User: The target is 2-amino-4-hydroxy-6-hydroxymethyldihydropteridine pyrophosphokinase from Gammaproteobacteria.

Target sequence: MPNGSDQVYLVTGSNSGNSQNYLKKAILLIERIKNTKIITTSSIYQSKSYGPIKQRDYLNQAIHIETKLNPFELLDQVLSVEDNLGRVREERWGPRIIDIDIVFYGDEEISTPNLTIPHYDWKNRDFFIACLEEISCPFVEGNGLSLKKVKKLV

Starting minibinder sequence: PEPTEAELREMMDEFAKFLKRLVYDAALENGPSLASPSHPFFQAVQRIYDAGRAEFARLIEEAKEREQ

The predicted pose of the binder on its target:
Amino acid sequence: MPNGSDQVYLVTGSNSGNSQNYLKKAILLIERIKNTKIITTSSIYQSKSYGPIKQRDYLNQAIHIETKLNPFELLDQVLSVEDNLGRVREERWGPRIIDIDIVFYGDEEISTPNLTIPHYDWKNRDFFIACLEEISCPFVEGNGLSLKKVKKLV
Amino acid sequence: PEPTEAELREMMDEFAKFLKRLVYDAALENGPSLASPSHPFFQAVQRIYDAGRAEFARLIEEAKEREQ
Repeated sequence: MPNGSDQVYLVTGSNSGNSQNYLKKAILLIERIKNTKIITTSSIYQSKSYGPIKQRDYLNQAIHIETKLNPFELLDQVLSVEDNLGRVREERWGPRIIDIDIVFYGDEEISTPNLTIPHYDWKNRDFFIACLEEISCPFVEGNGLSLKKVKKLV
Repeated sequence: PEPTEAELREMMDEFAKFLKRLVYDAALENGPSLASPSHPFFQAVQRIYDAGRAEFARLIEEAKEREQ
């Protein structure tokens, strides 16, 4: 297991009200993860959802980082960021304010219940692909058709 | 009414997120060894994860066939 990579890609997502601010706050907290540096971020993308409940703003953003943390150390840090932003929830199982997925970590392939890298469903998520293509992620292939289903917000 | 492929993928995503959080919370409360691949707790969660992923894969394939 390597201790670090400069080819690490995260995707953040939020569908709670004020989602754009939570994505910005997530970036600030991710910048504070020790031994980790943000190289670039994508624009924020809004995806159209299935059914009437998904007409709320579900927003995603990709983040390219360099880190000296191994994949499981990084996981602990991103889950800590989620906890910091989600502390205002009143119910244990209520809506999450933010989700942070580790989609790629260099060439690593991991399949455990707490970490699947590459993300187990990334190929079926056009908003993941749209965000990651914008920041030139080397692990995704261009798919112009997928971009038609998402809207660049900023 | 049978669930759609899109609904099943969303359910699978919630399932995976639940197990990820379960392992993390257990390790915080009871010690980091519970998140170790050699720990019996982690191995039990692994078996549940594998079984759930297999069942979701079958259900998703059935939904694709209904939608065609």

All structures here are computed models, and every effect on binding is a prediction rather than a measurement.

The first step is L28K in the binder. What does it do?

Advisor: L28K is predicted to leave binding about the same. Position 28 is on binder helix 1, and neither leucine nor lysine makes a lasting contact with the target, which may be why the added charge matters little. The starting design remains the parent sequence.

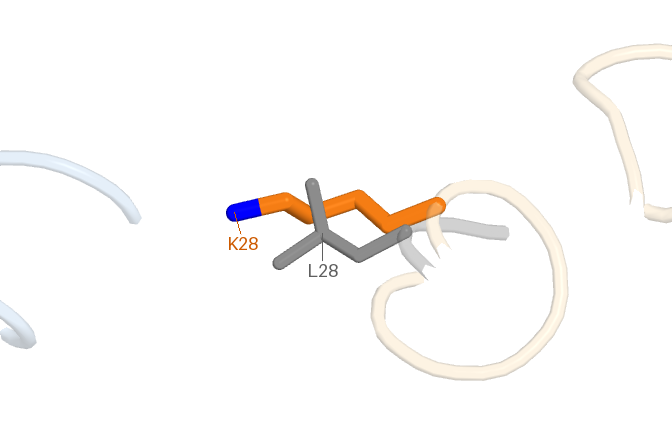
L28K is shown with no target residue near enough to draw, in the close-up colours of gray for the old side chain, orange for the new and blue for the target. Only one of the repeated predictions is pictured each time, with dashes for its possible hydrogen bonds; the text goes by what most predictions agree on, which may be fewer bonds.

User: What about V45A, on helix 2?

Advisor: V45A is predicted to stabilize the complex, and it joins the parent sequence. Valine rests against target P113, and alanine keeps that contact, while binder Q46 gains a hydrogen bond to the backbone of target S111. The smaller side chain may let helix 2 settle more comfortably against this target loop.

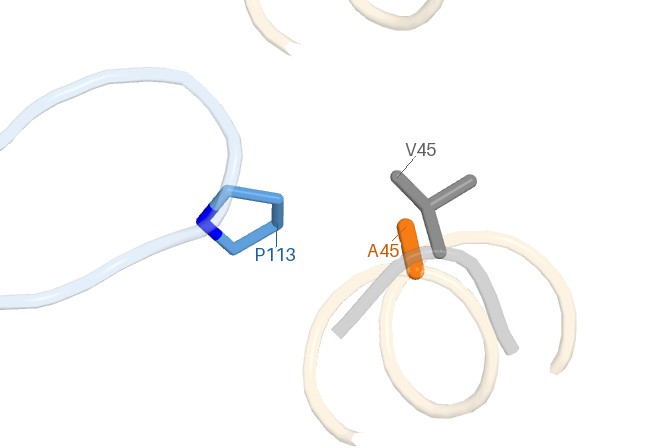
Binder mutation V45A is shown beside target P113.

User: How does E14D on helix 1 fare?

Advisor: Affinity is expected to stay about level, so the mutation is not kept. It shortens the side chain while preserving the negative charge, and neither version engages the target consistently. Binder F42 picks up a contact with target N114, with no evident benefit.

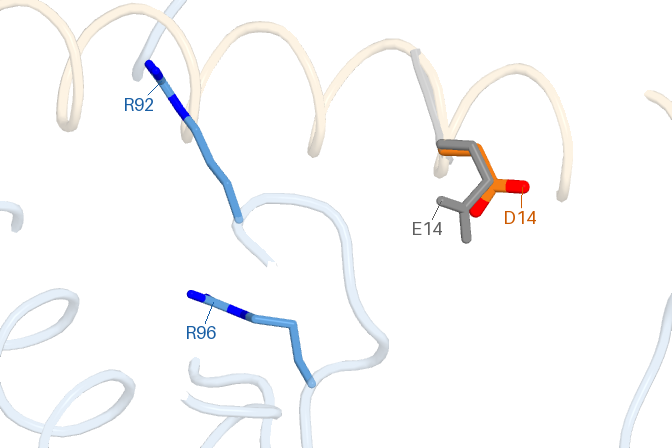
Binder mutation E14D is shown with target R92 and R96.

User: What happens with V23K, further along that helix?

Advisor: V23K is predicted to destabilize the complex severely, and the parent sequence keeps valine. V23 nestles against target P113 and N114. With lysine, the binder cannot be placed reliably, so there are no new contacts to read. A long, charged side chain probably suits this spot less than a compact, nonpolar one.

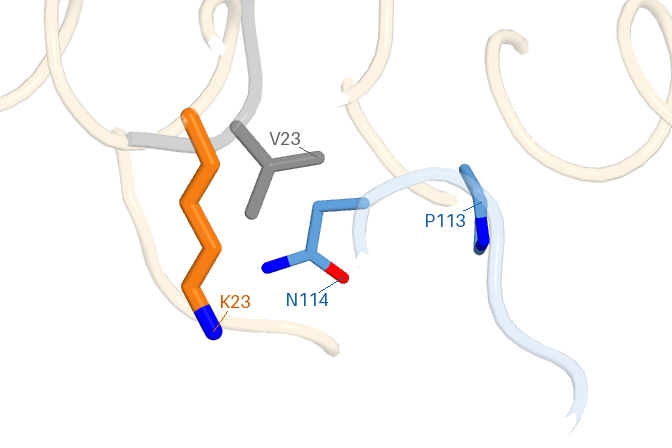
Binder mutation V23K is shown with target P113 and N114.

User: And F18M+F42H, with a mutation on each helix?

Advisor: The pair is expected to reduce affinity sharply and is dropped. In the parent sequence, F18 on helix 1 has no persistent target contact, while F42 on helix 2 lies against target T112 and P113. The variant has no dependable bound model. The more polar histidine may cover that loop poorly, or methionine may disturb the binder's own fold, but this step cannot separate the effects.

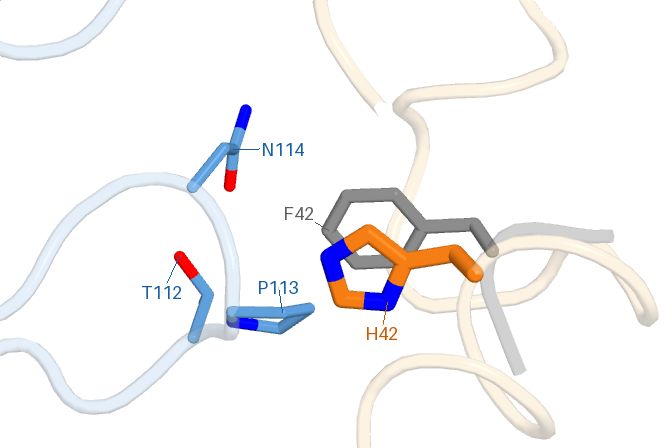
Binder mutation F42H is shown with target T112, P113 and N114.

User: What does F18Y+Y24L do?

Advisor: These helix 1 mutations are predicted to diminish binding greatly, and neither is retained. Binder Y24 lies across D76 and L79 on a target helix, whereas F18 has no regular partner on the target. The variant's placement is too uncertain to show contacts. Losing the broad ring at position 24 is a plausible cause, though the added hydroxyl at position 18 could also contribute.

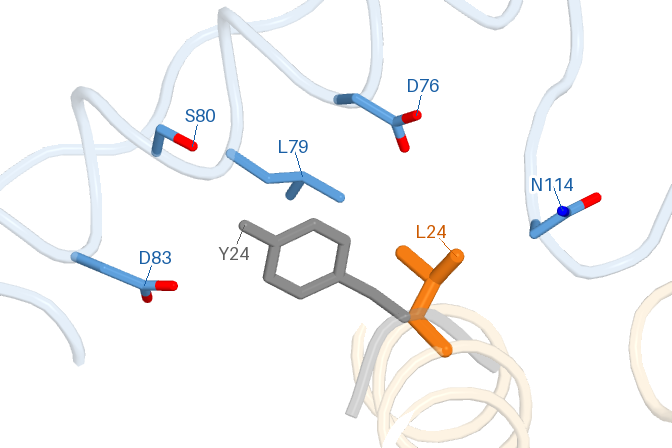
Binder mutation Y24L is shown with target D76, L79, S80, D83 and N114.

User: How about M12Q+D25E, also on helix 1?

Advisor: Together they are expected to enhance affinity, and both enter the parent sequence. Glutamine at position 12 leans on target Y120, as methionine does. Binder D25 has no lasting target contact, while the longer E25 comes near target D83, a pairing of like charges that would not normally help.

Elsewhere, binder L22 gains contact with target W93, and binder Y49 meets and hydrogen bonds to target S111, while binder R53 leaves target Y120. The benefit may come from this wider adjustment, and neither mutation can be credited alone.

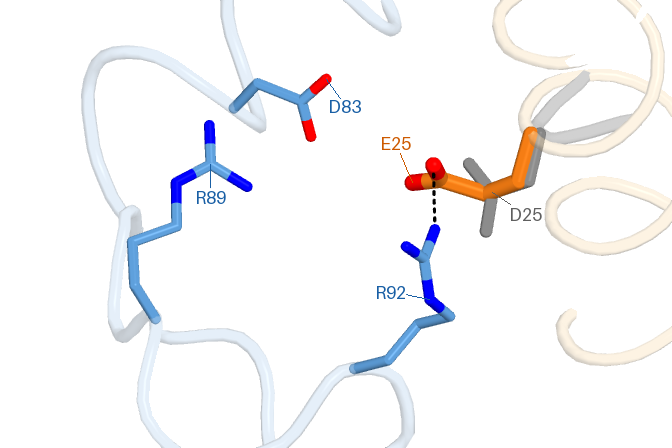
Binder mutation D25E is shown with target D83, R89 and R92.

User: What comes of R9M+Q46Y?

Advisor: This combination is predicted to destabilize the complex strongly, so the parent sequence stands. On helix 1, methionine keeps the contact of R9 with target N124 but loses its salt bridge to target D121. On helix 2, tyrosine preserves the hydrogen bond to the target S111 backbone and the contact with P113, and it also reaches T112.

Binder F42 shifts from target T112 to N114, binder V23 loses target P113, and binder Y24 gains a hydrogen bond to target D83. The missing salt bridge, crowding by the new ring, or both could explain the result.

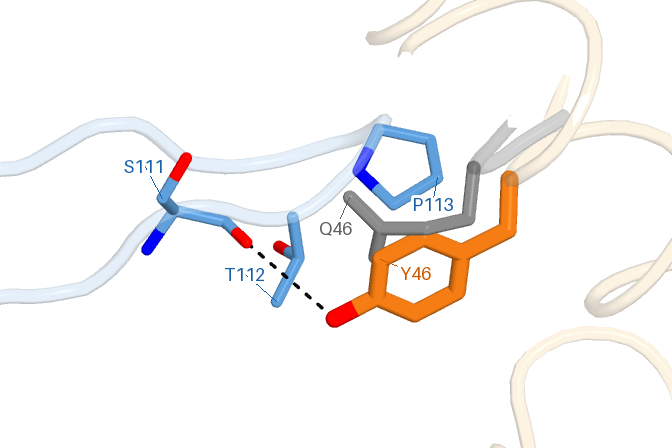
Binder mutation Q46Y is shown with target S111, T112 and P113.

User: What is the effect of V23A?

Advisor: V23A is predicted to diminish binding sharply and is discarded. The models give no trustworthy arrangement of the complex, but alanine may be too small to fill the space valine occupies against target P113 and N114. Taken with V23K, this suggests that the site needs a nonpolar side chain of closely matched size.

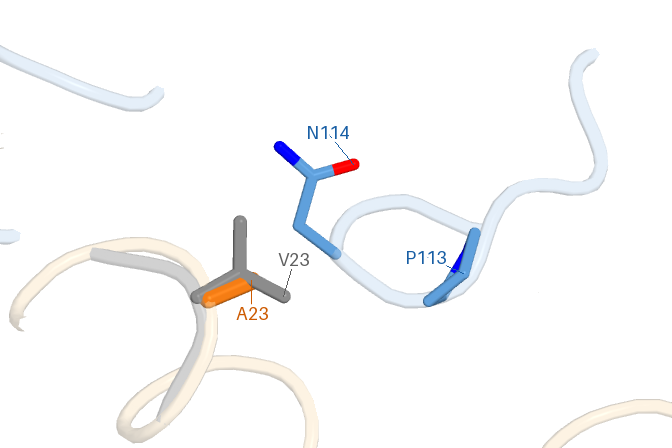
Binder mutation V23A is shown with target P113 and N114.

User: And Y24K+Y49F?

Advisor: The pair is expected to reduce affinity greatly, so both tyrosines stay. On helix 1, K24 still touches target L79 and forms a salt bridge with target D76. On helix 2, F49 remains against target S111, T112 and P113, but without the hydroxyl it loses the hydrogen bonds to S111 and T116. Binder R53 gains a hydrogen bond to target S111. The new polar contacts apparently cannot make up for the lost ring at 24, the lost hydroxyl at 49, or both.

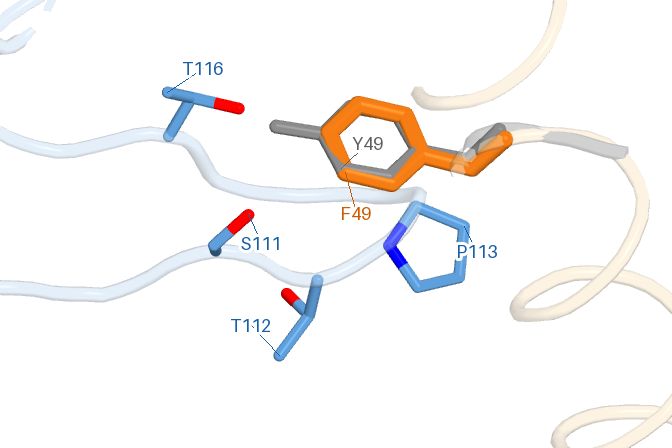
Binder mutation Y49F is shown with target S111, T112, P113 and T116.

User: What does Y24V do by itself?

Advisor: It is predicted to destabilize the complex markedly and is not carried forward. Valine reaches target L79 but no longer D76. Binder E7 also loses target P52, and hydrogen bonds disappear between binder Y49 and target S111 and, at the backbone, between binder D13 and target Y120. New contacts from binder L19 to target P113 and binder R53 to target S111 do not appear to compensate.

This step isolates position 24. Tyrosine's long, flat side chain probably spans the target helix better, which also fits the paired steps containing leucine or lysine there.

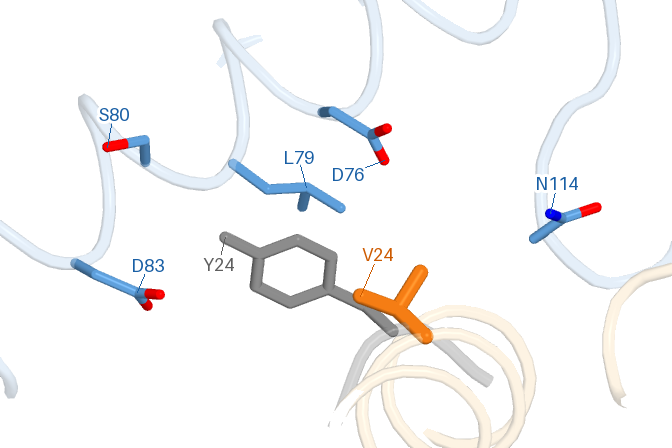
Binder mutation Y24V is shown with target D76, L79, S80, D83 and N114.

User: How does L28K behave in the current parent sequence?

Advisor: Again, predicted binding is essentially unchanged, and leucine stays. This time lysine forms a salt bridge with target D83, where leucine has no regular contact, while binder R21 loses its packing against target L79. The changes may offset each other, or the salt bridge may be too exposed to water to add much.

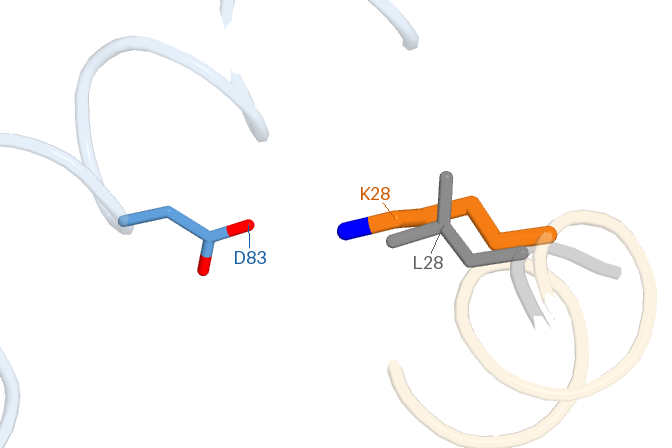
Binder mutation L28K is shown with target D83.

User: What about Q12N+E25H?

Advisor: This step is predicted to diminish binding, so Q12 and E25 remain. The shorter asparagine only grazes target Y120, and histidine removes the like-charge pairing with target D83 but hardly reaches it. Contacts of binder L22 with target W93 and binder V23 with target P113 also vanish. Looser packing may outweigh any relief of repulsion, though each mutation's share is unknown.

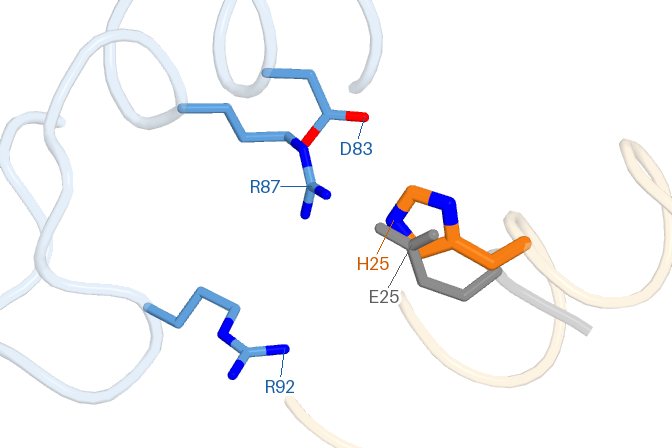
Binder mutation E25H is shown with target D83, R87 and R92.

User: What happens with E10I, early in helix 1?

Advisor: No real change in affinity is expected, and the parent sequence is unaltered. Glutamate only brushes target Y50 and G51, and isoleucine only brushes Y50, so it probably buries little nonpolar surface. The backbone hydrogen bond between binder D13 and target Y120 is lost, as is the contact of binder V23 with target P113, at no apparent cost.

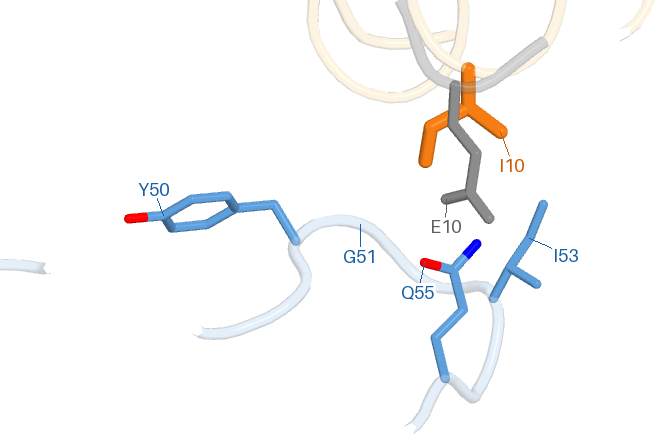
Binder mutation E10I is shown with target Y50, G51, I53 and Q55.

User: And E7Q, a turn earlier?

Advisor: The complex is predicted to be about as stable as before, so E7 stays. Glutamate touches target P52, whereas glutamine finds no consistent partner, and the backbone hydrogen bond between binder D13 and target Y120 drops out again. These contacts seem to contribute little.

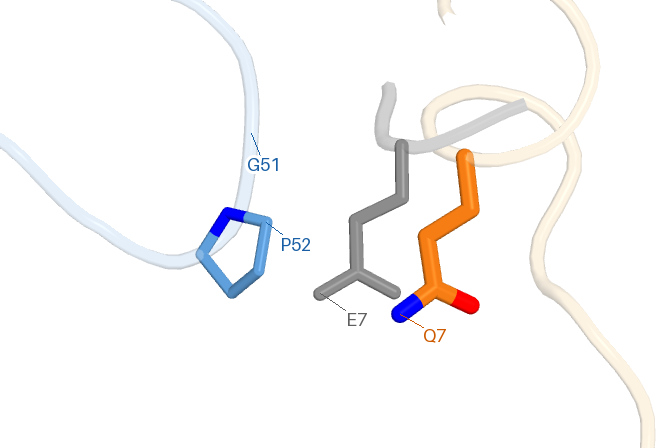
Binder mutation E7Q is shown with target G51 and P52.

User: What does A16M do, in the middle of helix 1?

Advisor: A16M is predicted to boost binding and becomes part of the parent sequence. Both residues sit against target Y120, but methionine's longer, flexible side chain can plausibly cover more of the aromatic ring. The gain comes even though binder D13 loses its backbone hydrogen bond with target Y120, binder L22 leaves target W93, and binder V23 leaves target P113.

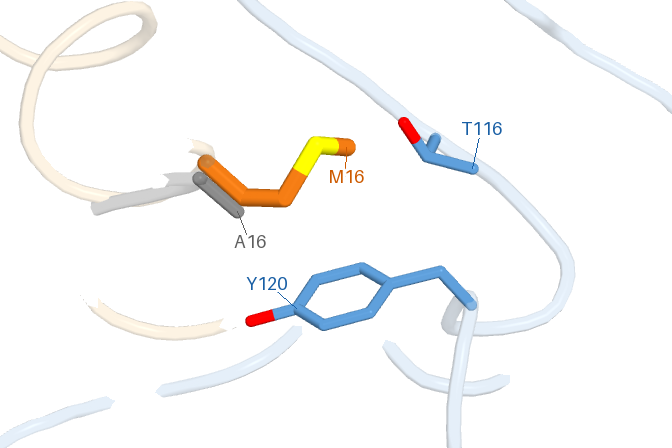
Binder mutation A16M is shown with target T116 and Y120.

User: Which design is best overall?

Advisor: It is the one carrying M12Q+A16M+D25E+V45A. Together these mutations are expected to enhance affinity greatly over the start, and the interface is modelled with confidence. In this model, binder E25 forms a salt bridge with target R96.

Final sequence: PEPTEAELREMQDEFMKFLKRLVYEAALENGPSLASPSHPFFQAAQRIYDAGRAEFARLIEEAKEREQ

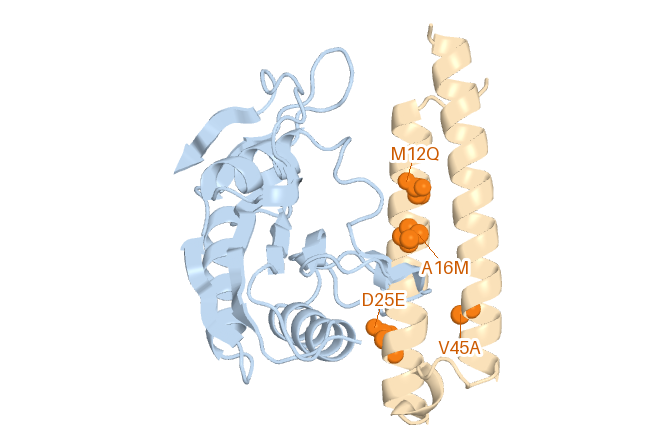
The whole final complex is shown with the target in pale blue, the binder in pale orange and the side chains of M12Q+A16M+D25E+V45A as orange spheres.

User: What does this target want from a binder?

Advisor: On binder helix 1, the predictions favor tyrosine at 24 across target D76 and L79, a compact valine at 23 beside target N114, and a longer nonpolar residue such as methionine at 16 against target Y120. On helix 2, they favor a small alanine at 45 against target P113. Each preference is supported by a mutation made alone.

Paired steps give less certain support for binder F42 and Y49 as aromatic cover for the target's S111 to P113 stretch, with the Y49 hydroxyl bonding to target T116. The same caution applies to keeping binder Q46 by target S111, Q12 by target Y120, E25 by target R96 and R9 by target D121. The model also pairs binder D13 with target R125, binder K17 with target D99, and binder R21 with target E82 and D83, although no step tests those salt bridges.

The predictions argue against shrinking or charging binder position 23 and against removing the ring at 24. They show little to gain from the mutations tried at binder positions 7, 10, 14 and 28, even when a new salt bridge appears.